The starting design is an antibody Fv directed at an antitoxin Xre/MbcA/ParS-like toxin-binding domain-containing protein from Paracoccaceae. Every structure here is computed, and every verdict on binding comes from a predicted interface score, with nothing measured.

Target: MDQLIAEIEVYTAARGISPQNLLRKVINAPWGQWQKWKDGTSSPTMIIADKLRDFMVANPAVETPEDAT

Starting design: VH: EVQLVESGAEVKKPGASVKVSCKASGYTFTDFGIHWVRQAPGQRLEWMGWINPYNIVTKYSQKFQDRVTITRDTSASTAYMELSSLRSEDTAIYYCARDGDDHDSDDNILDRDTIYYWGQGTLVTVSS VL: QSALTQPASVSGSPGQSITISCTGTSSLFGKRYQISWFQQHPGKAPKLMLYDVSKRPSGVSSRFSGSKSGNTASLTISGLQAEDEADYYCSSSRRGVGSVFGGGTKLTVL

Predicted complex (target, then binder):
Amino acid sequence: MDQLIAEIEVYTAARGISPQNLLRKVINAPWGQWQKWKDGTSSPTMIIADKLRDFMVANPAVETPEDAT
Amino acid sequence: EVQLVESGAEVKKPGASVKVSCKASGYTFTDFGIHWVRQAPGQRLEWMGWINPYNIVTKYSQKFQDRVTITRDTSASTAYMELSSLRSEDTAIYYCARDGDDHDSDDNILDRDTIYYWGQGTLVTVSS
Amino acid sequence: QSALTQPASVSGSPGQSITISCTGTSSLFGKRYQISWFQQHPGKAPKLMLYDVSKRPSGVSSRFSGSKSGNTASLTISGLQAEDEADYYCSSSRRGVGSVFGGGTKLTVL
């Protein structure tokens, strides 16, 4: 759980989006879902966590020389 | 309803600074980035910079990077743009604008940044 | 580094269709760049009319359509109406890089 939260925060910072926007894009999460995970009042299923990790692997936040301009 | 309400018009002298506020409502402030765009009278729109309010990462136009600072206050749901060392050519309307929702894209390319909702604009007049 | 080039003005009569072009570099028209169109009436903030080349925000009339071919985007307004008289700006945006606006096109409805 805490590892997934950290992974999402690193990824979204590099992509310039919020964690909530990633959740909305990948799993159609309702608004406020990210805060509930951060607060510990809900947690993703293993299937949902895998879906998010699979998305981040397939769509890496890569810093390349061409992207810096 | 998403709303961005900017602070009132300002009159400044050359060499001064101005700080324009942009209060957001109708959504979770930290969920979307905020752009700052200006428009001098009769001129084109000119992008100044952007902030991610979640983590305070900023990007600035090369033209303004030495004089502009973009900040935010999450407790007030407000972004700020401060422009220093004002000159007469800085006379313009300054707009804040919010990012669009990436959920609305049909693909997985997250790099596309939509400038979606706009504030009403703040006139800053710089005159001696 | 690159401006987006638009015609300075375009005119049409009520009921006609008009097209406004926006031409830039291959980088500004790359896959990772957002192509958008904005309408601006005098004294008003810009209004997003199209994003992702051709998608309309909620509340924007289907009379507004968009396309892209090579490094040129096009905004087409069909069934031209008096309230369409405004300035129109294209833009190219990439998160983490920045945004560029075209010089604007004044549309006159005769």
């Amino acid at each position: 759980m805490d590892q997934l939260i950290a992974e999402i925060e690193v990824y979204t910072a590099a992509r310039g989006i919020s964690p909530q926007n990633l959740l909305r894009k990948v799993i159609n999460a309702p608004w406020g879902q990210w805060q509930k995970w951060k607060d510990g009042t809900s947690s993703p299923t293993m299937i949902i966590a895998d879906k998010l990790r699979d998305f981040m692997v397939a769509n890496p936040a890569v810093e390349t020389p061409e992207d810096a301009t | 309803e998403v709303q961005l309400v900017e602070s009132g018009a300002e009159v400044k002298k050359p060499g001064a600074s101005v700080k324009v506020s942009c209060k957001a409502s109708g959504y979770t402030f930290t969920d979307f980035g905020i752009h700052w765009v200006r428009q001098a009278p009769g001129q084109r729109l000119e992008w100044m910079g952007w902030i991610n309010p979640y983590n305070i990462v900023t990007k600035y136009s090369q033209k303004f990077q030495d004089r502009v600072t973009i900040t935010r206050d999450t407790s007030a749901s407000t972004a700020y743009m401060e422009l220093s060392s004002l000159r007469s050519e800085d006379t313009a309307i300054y707009y804040c604008a919010r990012d669009g929702d990436d959920h609305d894209s049909d693909d997985n390319i997250l790099d596309r940044d939509t400038i979606y909702y706009w504030g009403q604009g703040t006139l800053v007049t710089v005159s001696s | 580094q690159s401006a987006l080039t638009q015609p300075a003005s375009v005119s049409g009569s009520p009921g006609q269709s008009i097209t406004i072009s926006c031409t830039g570099t291959s980088s500004l028209f790359g896959k990772r760049y957002q192509i958008s169109w904005f309408q601006q009436h005098p004294g008003k903030a810009p209004k997003l009319m199209l994003y992702d080349v051709s998608k309309r925000p909620s509340g924007v009339s289907s009379r507004f359509s968009g396309s892209k071919s090579g490094n040129t985007a096009s905004l087409t307004i069909s069934g031209l109406q008096a309230e369409d008289e405004a300035d129109y700006y294209c833009s190219s945006s990439r998160r983490g890089v920045g945004s560029v606006f075209g010089g604007g096109t004044k549309l006159t409805v005769l």

Numbering is sequential along each chain. The heavy chain makes most of the contacts: CDR-H1 lies against target Ser18, Gln20, Asn21 and Trp31, CDR-H2 reaches Glu9 and Trp34, and the long CDR-H3 covers Arg15, Arg24, Lys25 and Phe55. Light-chain arginines meet the target around Gly16 and at Asp67.

## Mutant 1

We begin with serine in place of heavy Ile109, which has no stable contact, and phenylalanine in place of heavy Leu110, which rests against target Arg15, Lys25 and Phe55. The pair is far superior by the score and becomes the current lead.

Phe110 nestles among target Ile17, Leu22, Lys25 and Phe55, Ser109 makes a backbone hydrogen bond to Arg15, and heavy Asn52 gains a bond to the Ile17 backbone. Heavy Asp111 loses its salt bridge to Arg15. The ring probably fills this greasy hollow better, though the swaps arrive together.

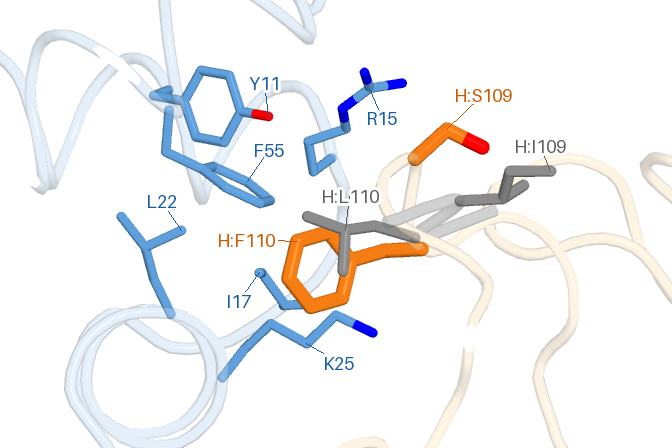
Heavy Phe110 and Ser109 near target Arg15, Ile17, Leu22, Lys25 and Phe55, with old side chains gray, new ones orange and target residues blue. Dashes in these pictures mark polar contacts in a single prediction; the description keeps to bonds found in a majority of the models.

## Mutant 2

The heavy chain takes threonine in place of Trp50, arginine in place of Gly100, phenylalanine in place of His103 and leucine in place of Asn108. Trp50 touches target Gly16, Gly100 has no contact, His103 hydrogen-bonds to Arg24 and Asn28, and Asn108 touches Phe55. The calculation favors this set, and it is carried forward.

Leu108 lies against target Phe55 and Asn59, Phe103 leans on Arg24, and Thr50 and Arg100 make no lasting contact. Leucine plausibly suits the aromatic surface better than an amide, but its share is not isolated.

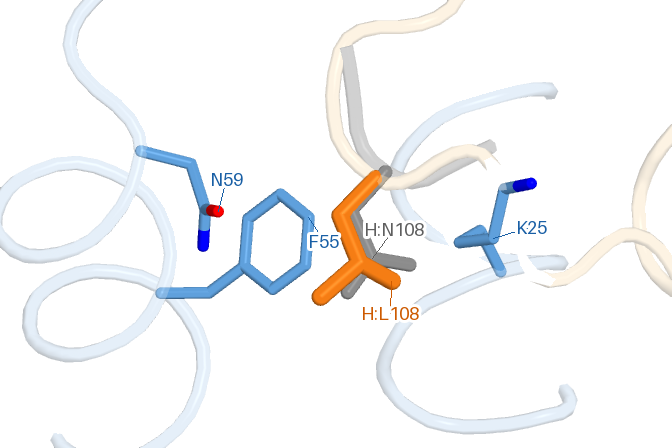
Leucine in place of heavy Asn108, with target Lys25, Phe55 and Asn59.

## Mutant 3

Next is glycine in place of heavy Ile56, a CDR-H2 residue with no steady contact. It is superior by the score and joins the current lead.

Gly56 does not touch the target either. Elsewhere, light Arg32 and Arg94 trade salt bridges with target Asp67 for ones with Glu63. Glycine may ease the loop's conformation, but the contacts don't explain the gain.

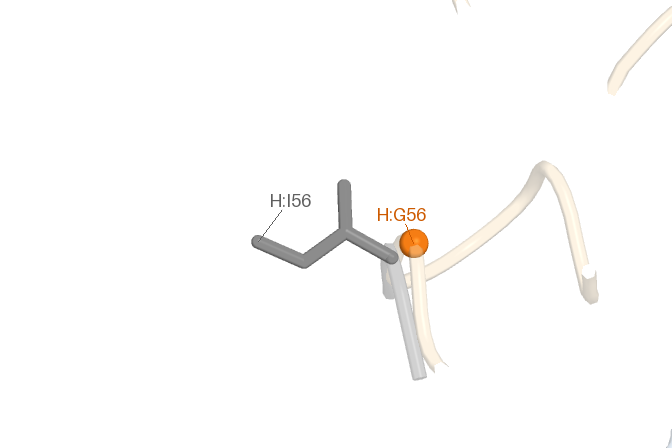
Glycine in place of heavy Ile56, with no target residue close enough to draw.

## Mutant 4

Here we have tryptophan in place of the noncontacting heavy Thr50 and glutamine in place of light Arg32, which pairs with target Glu63 and bonds to the Asp67 backbone. The score is about level, so the current lead stays.

Trp50 regains target Gly16, Gln32 loses contact, and light Arg94 also lets go of Glu63. Arg32 sits near the like-charged target Arg15, so its attraction and repulsion may roughly cancel.

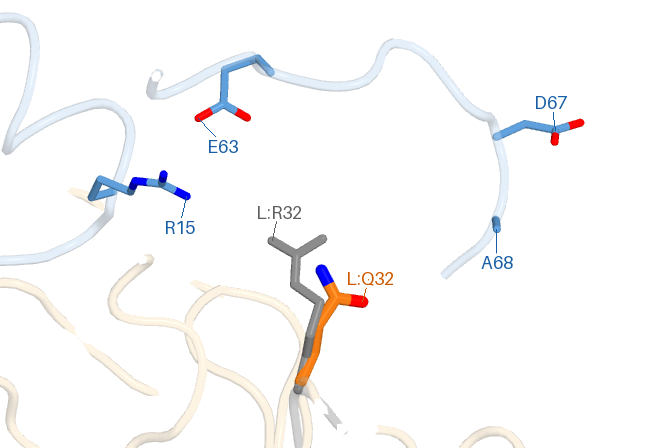
Glutamine in place of light Arg32, with target Arg15, Glu63 and Asp67.

## Mutant 5

This mutant has threonine in place of both heavy Ser105 and Phe110, histidine in place of light Arg32, and leucine in place of light Tyr33. Ser105 makes a backbone bond to target Lys25, Phe110 fills the hollow, Arg32 holds Glu63, and Tyr33 has no contact. The calculation strongly disfavors it.

No reliable pose emerges. Losing the ring at 110 is a reasonable suspect, but any of the swaps could contribute.

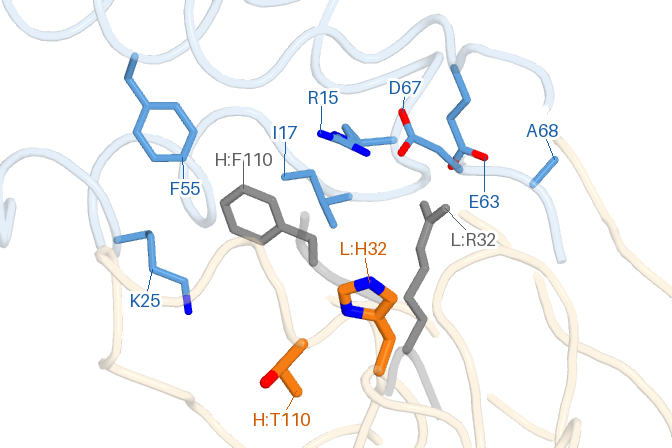
Heavy Thr110 and light His32 laid onto the earlier pose, near target Arg15, Ile17, Phe55 and Glu63.

## Mutant 6

The heavy swaps are aspartate in place of Asn52, glutamate in place of Phe103, glycine in place of Ser105 and leucine in place of Phe110. The old residues meet target Ile17, Arg24, Lys25 and the hollow, respectively. By the score, the result is far inferior.

The model cannot place this mutant with confidence. Reduced hydrophobic packing and a floppier CDR-H3 are possible causes.

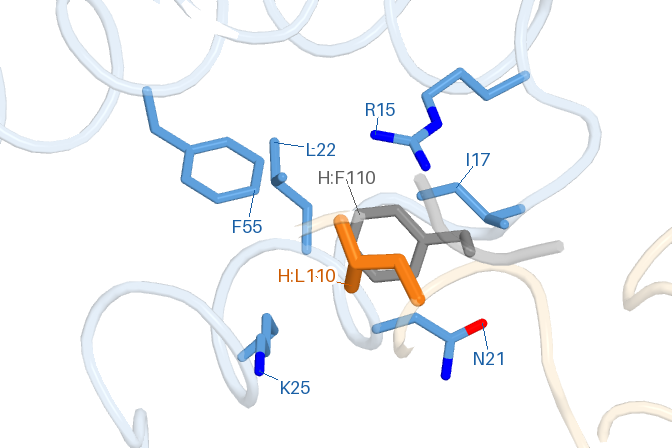
Leucine in place of heavy Phe110, with target Ile17, Leu22, Lys25 and Phe55.

## Mutant 7

Now come methionine in place of heavy Tyr54, valine in place of heavy Ser105, tryptophan in place of light Tyr33 and lysine in place of light Arg94. Tyr54 hydrogen-bonds to target Glu9 and Trp34 and rests on Pro19, Ser105 bonds to Lys25, Tyr33 is free, and Arg94 pairs with Glu63. The combination is heavily disfavored by the calculation.

Again the pose is uncertain. Methionine lacks tyrosine's hydroxyl, which may matter, though the other swaps cloud the picture.

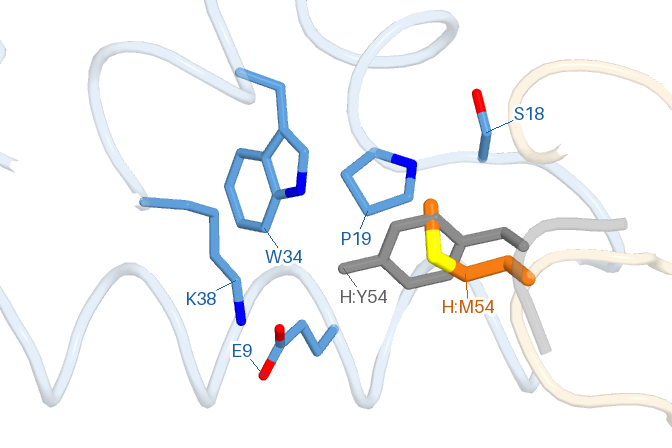
Methionine in place of heavy Tyr54, with target Glu9, Pro19 and Trp34.

## Mutant 8

Consider tryptophan in place of heavy Phe32, which lies on target Trp31, with histidine in place of light Arg95, which covers Gly16 and Ile17. This pair is markedly inferior by the score.

Both keep their partners, with Trp32 adding target Asn21 and His95 bonding to the Gly16 backbone. However, heavy Asp101 loses Arg24 and Trp31, and heavy Asp102 loses its salt bridge to Lys25. Perhaps the larger ring crowds CDR-H3.

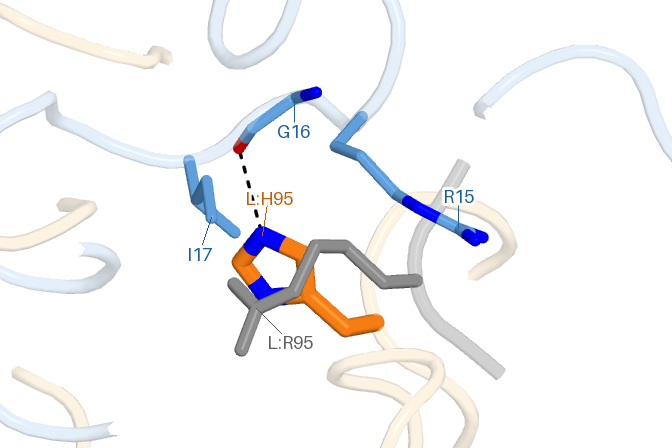
Histidine in place of light Arg95, with target Arg15, Gly16 and Ile17.

## Mutant 9

The heavy chain gets tryptophan in place of Phe32, isoleucine in place of Tyr54, asparagine in place of Leu108 and glycine in place of Phe110. These positions touch target Trp31, the Glu9 patch, Phe55 and the hollow, respectively. The calculation disfavors the mutant by a wide margin.

There is no trustworthy pose. Glycine would leave the hollow empty, but too many contacts change to single it out.

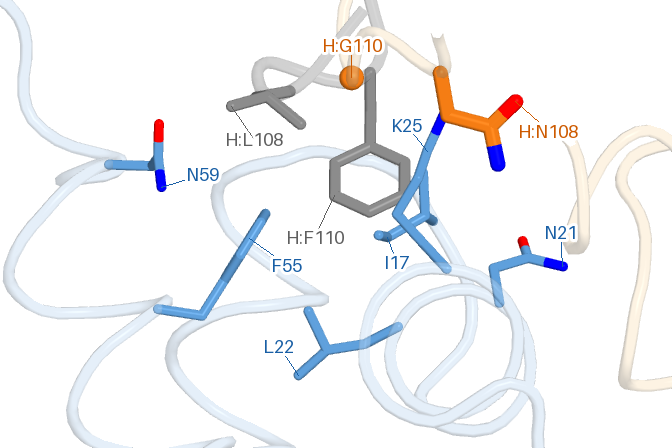
Heavy Gly110 and Asn108 laid onto the earlier pose, near target Ile17, Leu22, Phe55 and Asn59.

## Mutant 10

Proline in place of heavy Phe32, the partner of target Trp31, is the only swap. It proves far inferior by the score.

Pro32 still touches Trp31, but the pose shifts, and heavy Asp31 loses its backbone bonds to target Ser18 and Asn21. Proline's constrained backbone likely distorts CDR-H1.

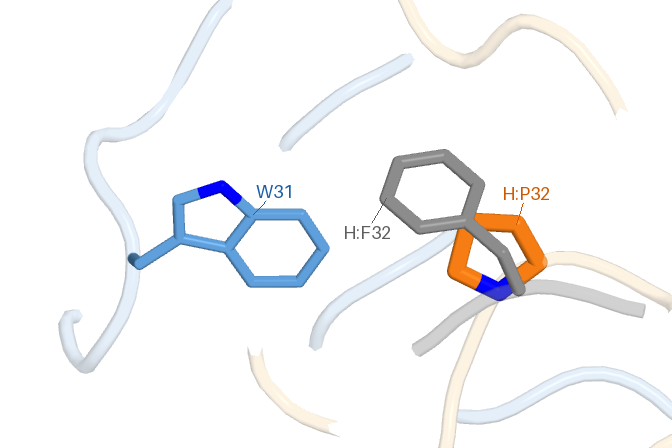
Proline in place of heavy Phe32 beside target Trp31, with the old binder laid onto the new pose.

## Mutant 11

This time tryptophan in place of heavy Thr50, which has no contact, comes alone. The calculation shows no real preference, and Thr50 stays.

Trp50 touches target Gly16, apparently to little effect. That suggests the gain in mutant 2 came from its other swaps.

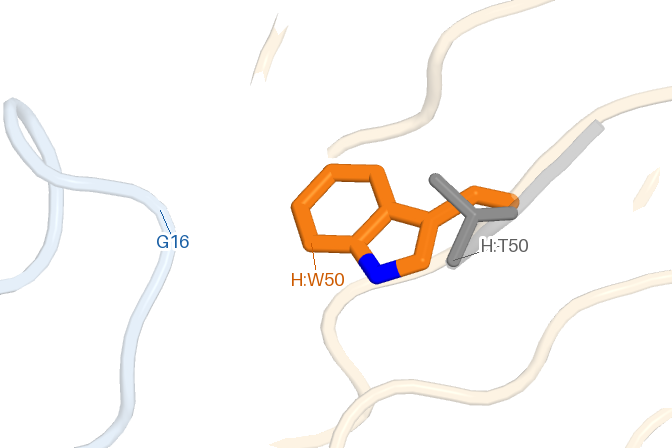
Tryptophan in place of heavy Thr50, with target Gly16.

## Mutant 12

This mutant puts leucine in place of both heavy Asn52, which bonds to the target Ile17 backbone, and heavy Ser109, whose backbone bonds to Arg15. It roughly ties the current lead and is not kept.

Leu52 lies against target Gly16 and Ile17, and Leu109 against Arg15. Packing may compensate for the lost hydrogen bonds.

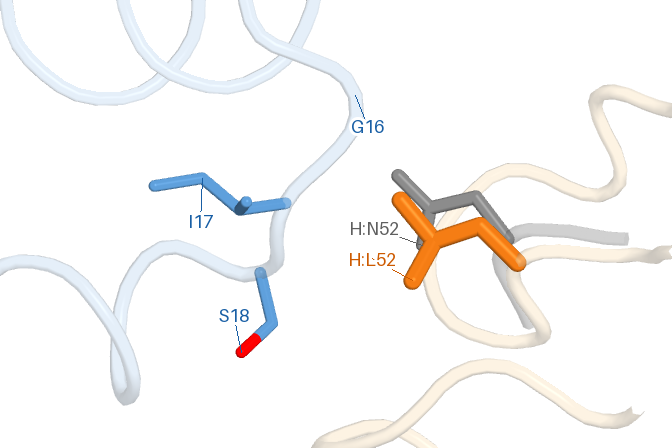
Leucine in place of heavy Asn52, with target Gly16, Ile17 and Ser18.

## Mutant 13

With glutamate in place of heavy Asp99, which makes no steady contact, the score is essentially unchanged, and the current lead holds.

Glu99 only grazes target Asn21, so the extra length seems to buy little.

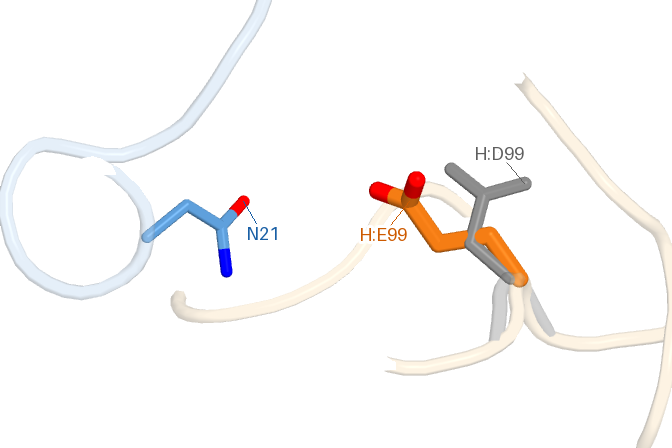
Glutamate in place of heavy Asp99, with target Asn21.

## Mutant 14

Serine goes in place of light Gln34, another residue without a target partner. The calculation neither favors nor disfavors it, so Gln34 remains.

Ser34 makes no contact either, which probably explains the indifference.

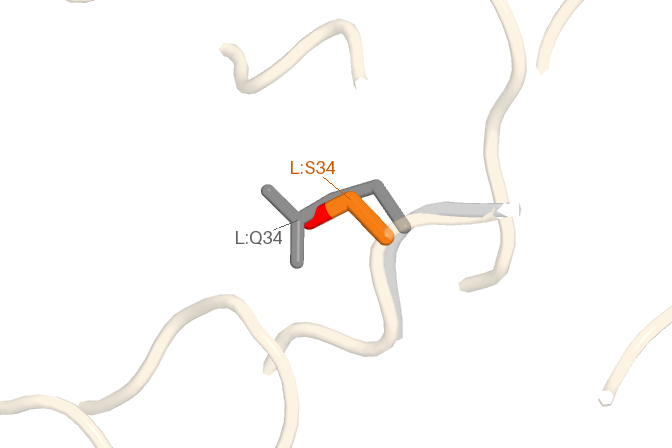
Serine in place of light Gln34, with no target residue near enough to draw.

## Mutant 15

Here are aspartate in place of heavy Ser109, which bonds to target Arg15, and leucine in place of heavy Phe110, the occupant of the hollow. By the score, this is greatly inferior.

Asp109 finds no partner despite the nearby positive charge. Leu110 picks up target Tyr11 and Arg15 but misses Leu22, and heavy Asp101 loses Arg24 and Trp31. A poorer fit in the hollow may unsettle the loop, although aspartate could share the blame.

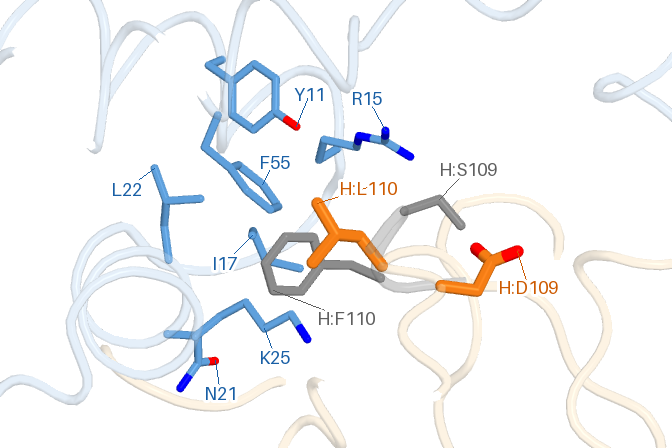
Heavy Leu110 and Asp109, with target Tyr11, Arg15, Ile17, Leu22 and Phe55.

## Mutant 16

Starting residues return on the heavy chain: tryptophan in place of Thr50, histidine in place of Phe103, asparagine in place of Leu108 and leucine in place of Phe110. Thr50 is free, Phe103 touches target Arg24, Leu108 covers Phe55 and Asn59, and Phe110 fills the hollow. The calculation strongly disfavors the reversal.

His103 regains target Asn28, but Asn108 loses contact, Leu110 misses Leu22, and heavy Ser109 and Asp102 lose their bonds. Since Trp50 alone is neutral, the CDR-H3 swaps are the likely cause.

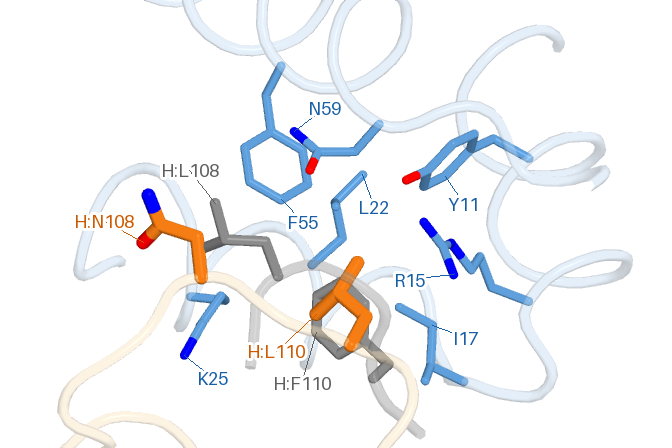
Heavy Leu110 and Asn108, with target Ile17, Leu22, Lys25, Phe55 and Asn59.

## What this target wants

The best design is mutant 3, far superior to the start by the score and with a confidently predicted interface. It carries heavy Thr50, Gly56, Arg100, Phe103, Leu108, Ser109 and Phe110.

Final design: VH: EVQLVESGAEVKKPGASVKVSCKASGYTFTDFGIHWVRQAPGQRLEWMGTINPYNGVTKYSQKFQDRVTITRDTSASTAYMELSSLRSEDTAIYYCARDRDDFDSDDLSFDRDTIYYWGQGTLVTVSS VL: QSALTQPASVSGSPGQSITISCTGTSSLFGKRYQISWFQQHPGKAPKLMLYDVSKRPSGVSSRFSGSKSGNTASLTISGLQAEDEADYYCSSSRRGVGSVFGGGTKLTVL

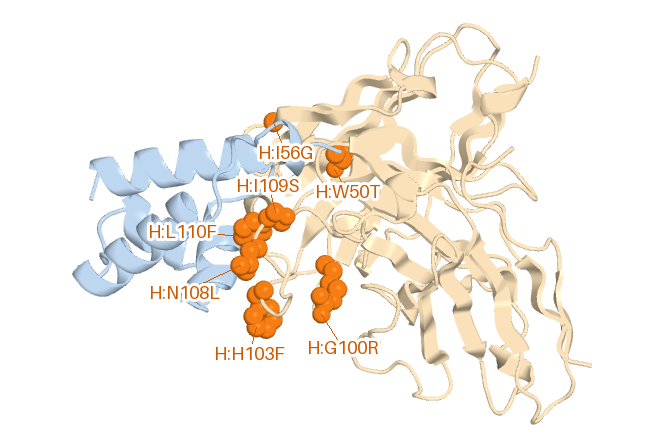
The final complex, with the target pale blue, the binder pale orange and side chains that differ from the start as orange spheres.

The predictions favor a hydrophobic core in CDR-H3: phenylalanine at heavy 110 among target Ile17, Leu22, Lys25 and Phe55, supported by leucine at 108 and phenylalanine at 103. Every mutant that gives up Phe110 fares much worse, though always alongside other swaps.

Around that core, they favor acidic heavy Asp101 and Asp102 facing target Arg24 and Lys25, Tyr54 bonding to Glu9 and Trp34, Phe32 against Trp31, and glycine at 56. Heavy 50, 52 and 99 and light 32 and 34 tolerate some change, and heavy 109 accepts leucine in combination.

For predicted binding, avoid proline at heavy 32, and be wary of tryptophan there, of smaller side chains at 110, and of swaps that cost the CDR-H3 salt bridges to target Arg24 and Lys25.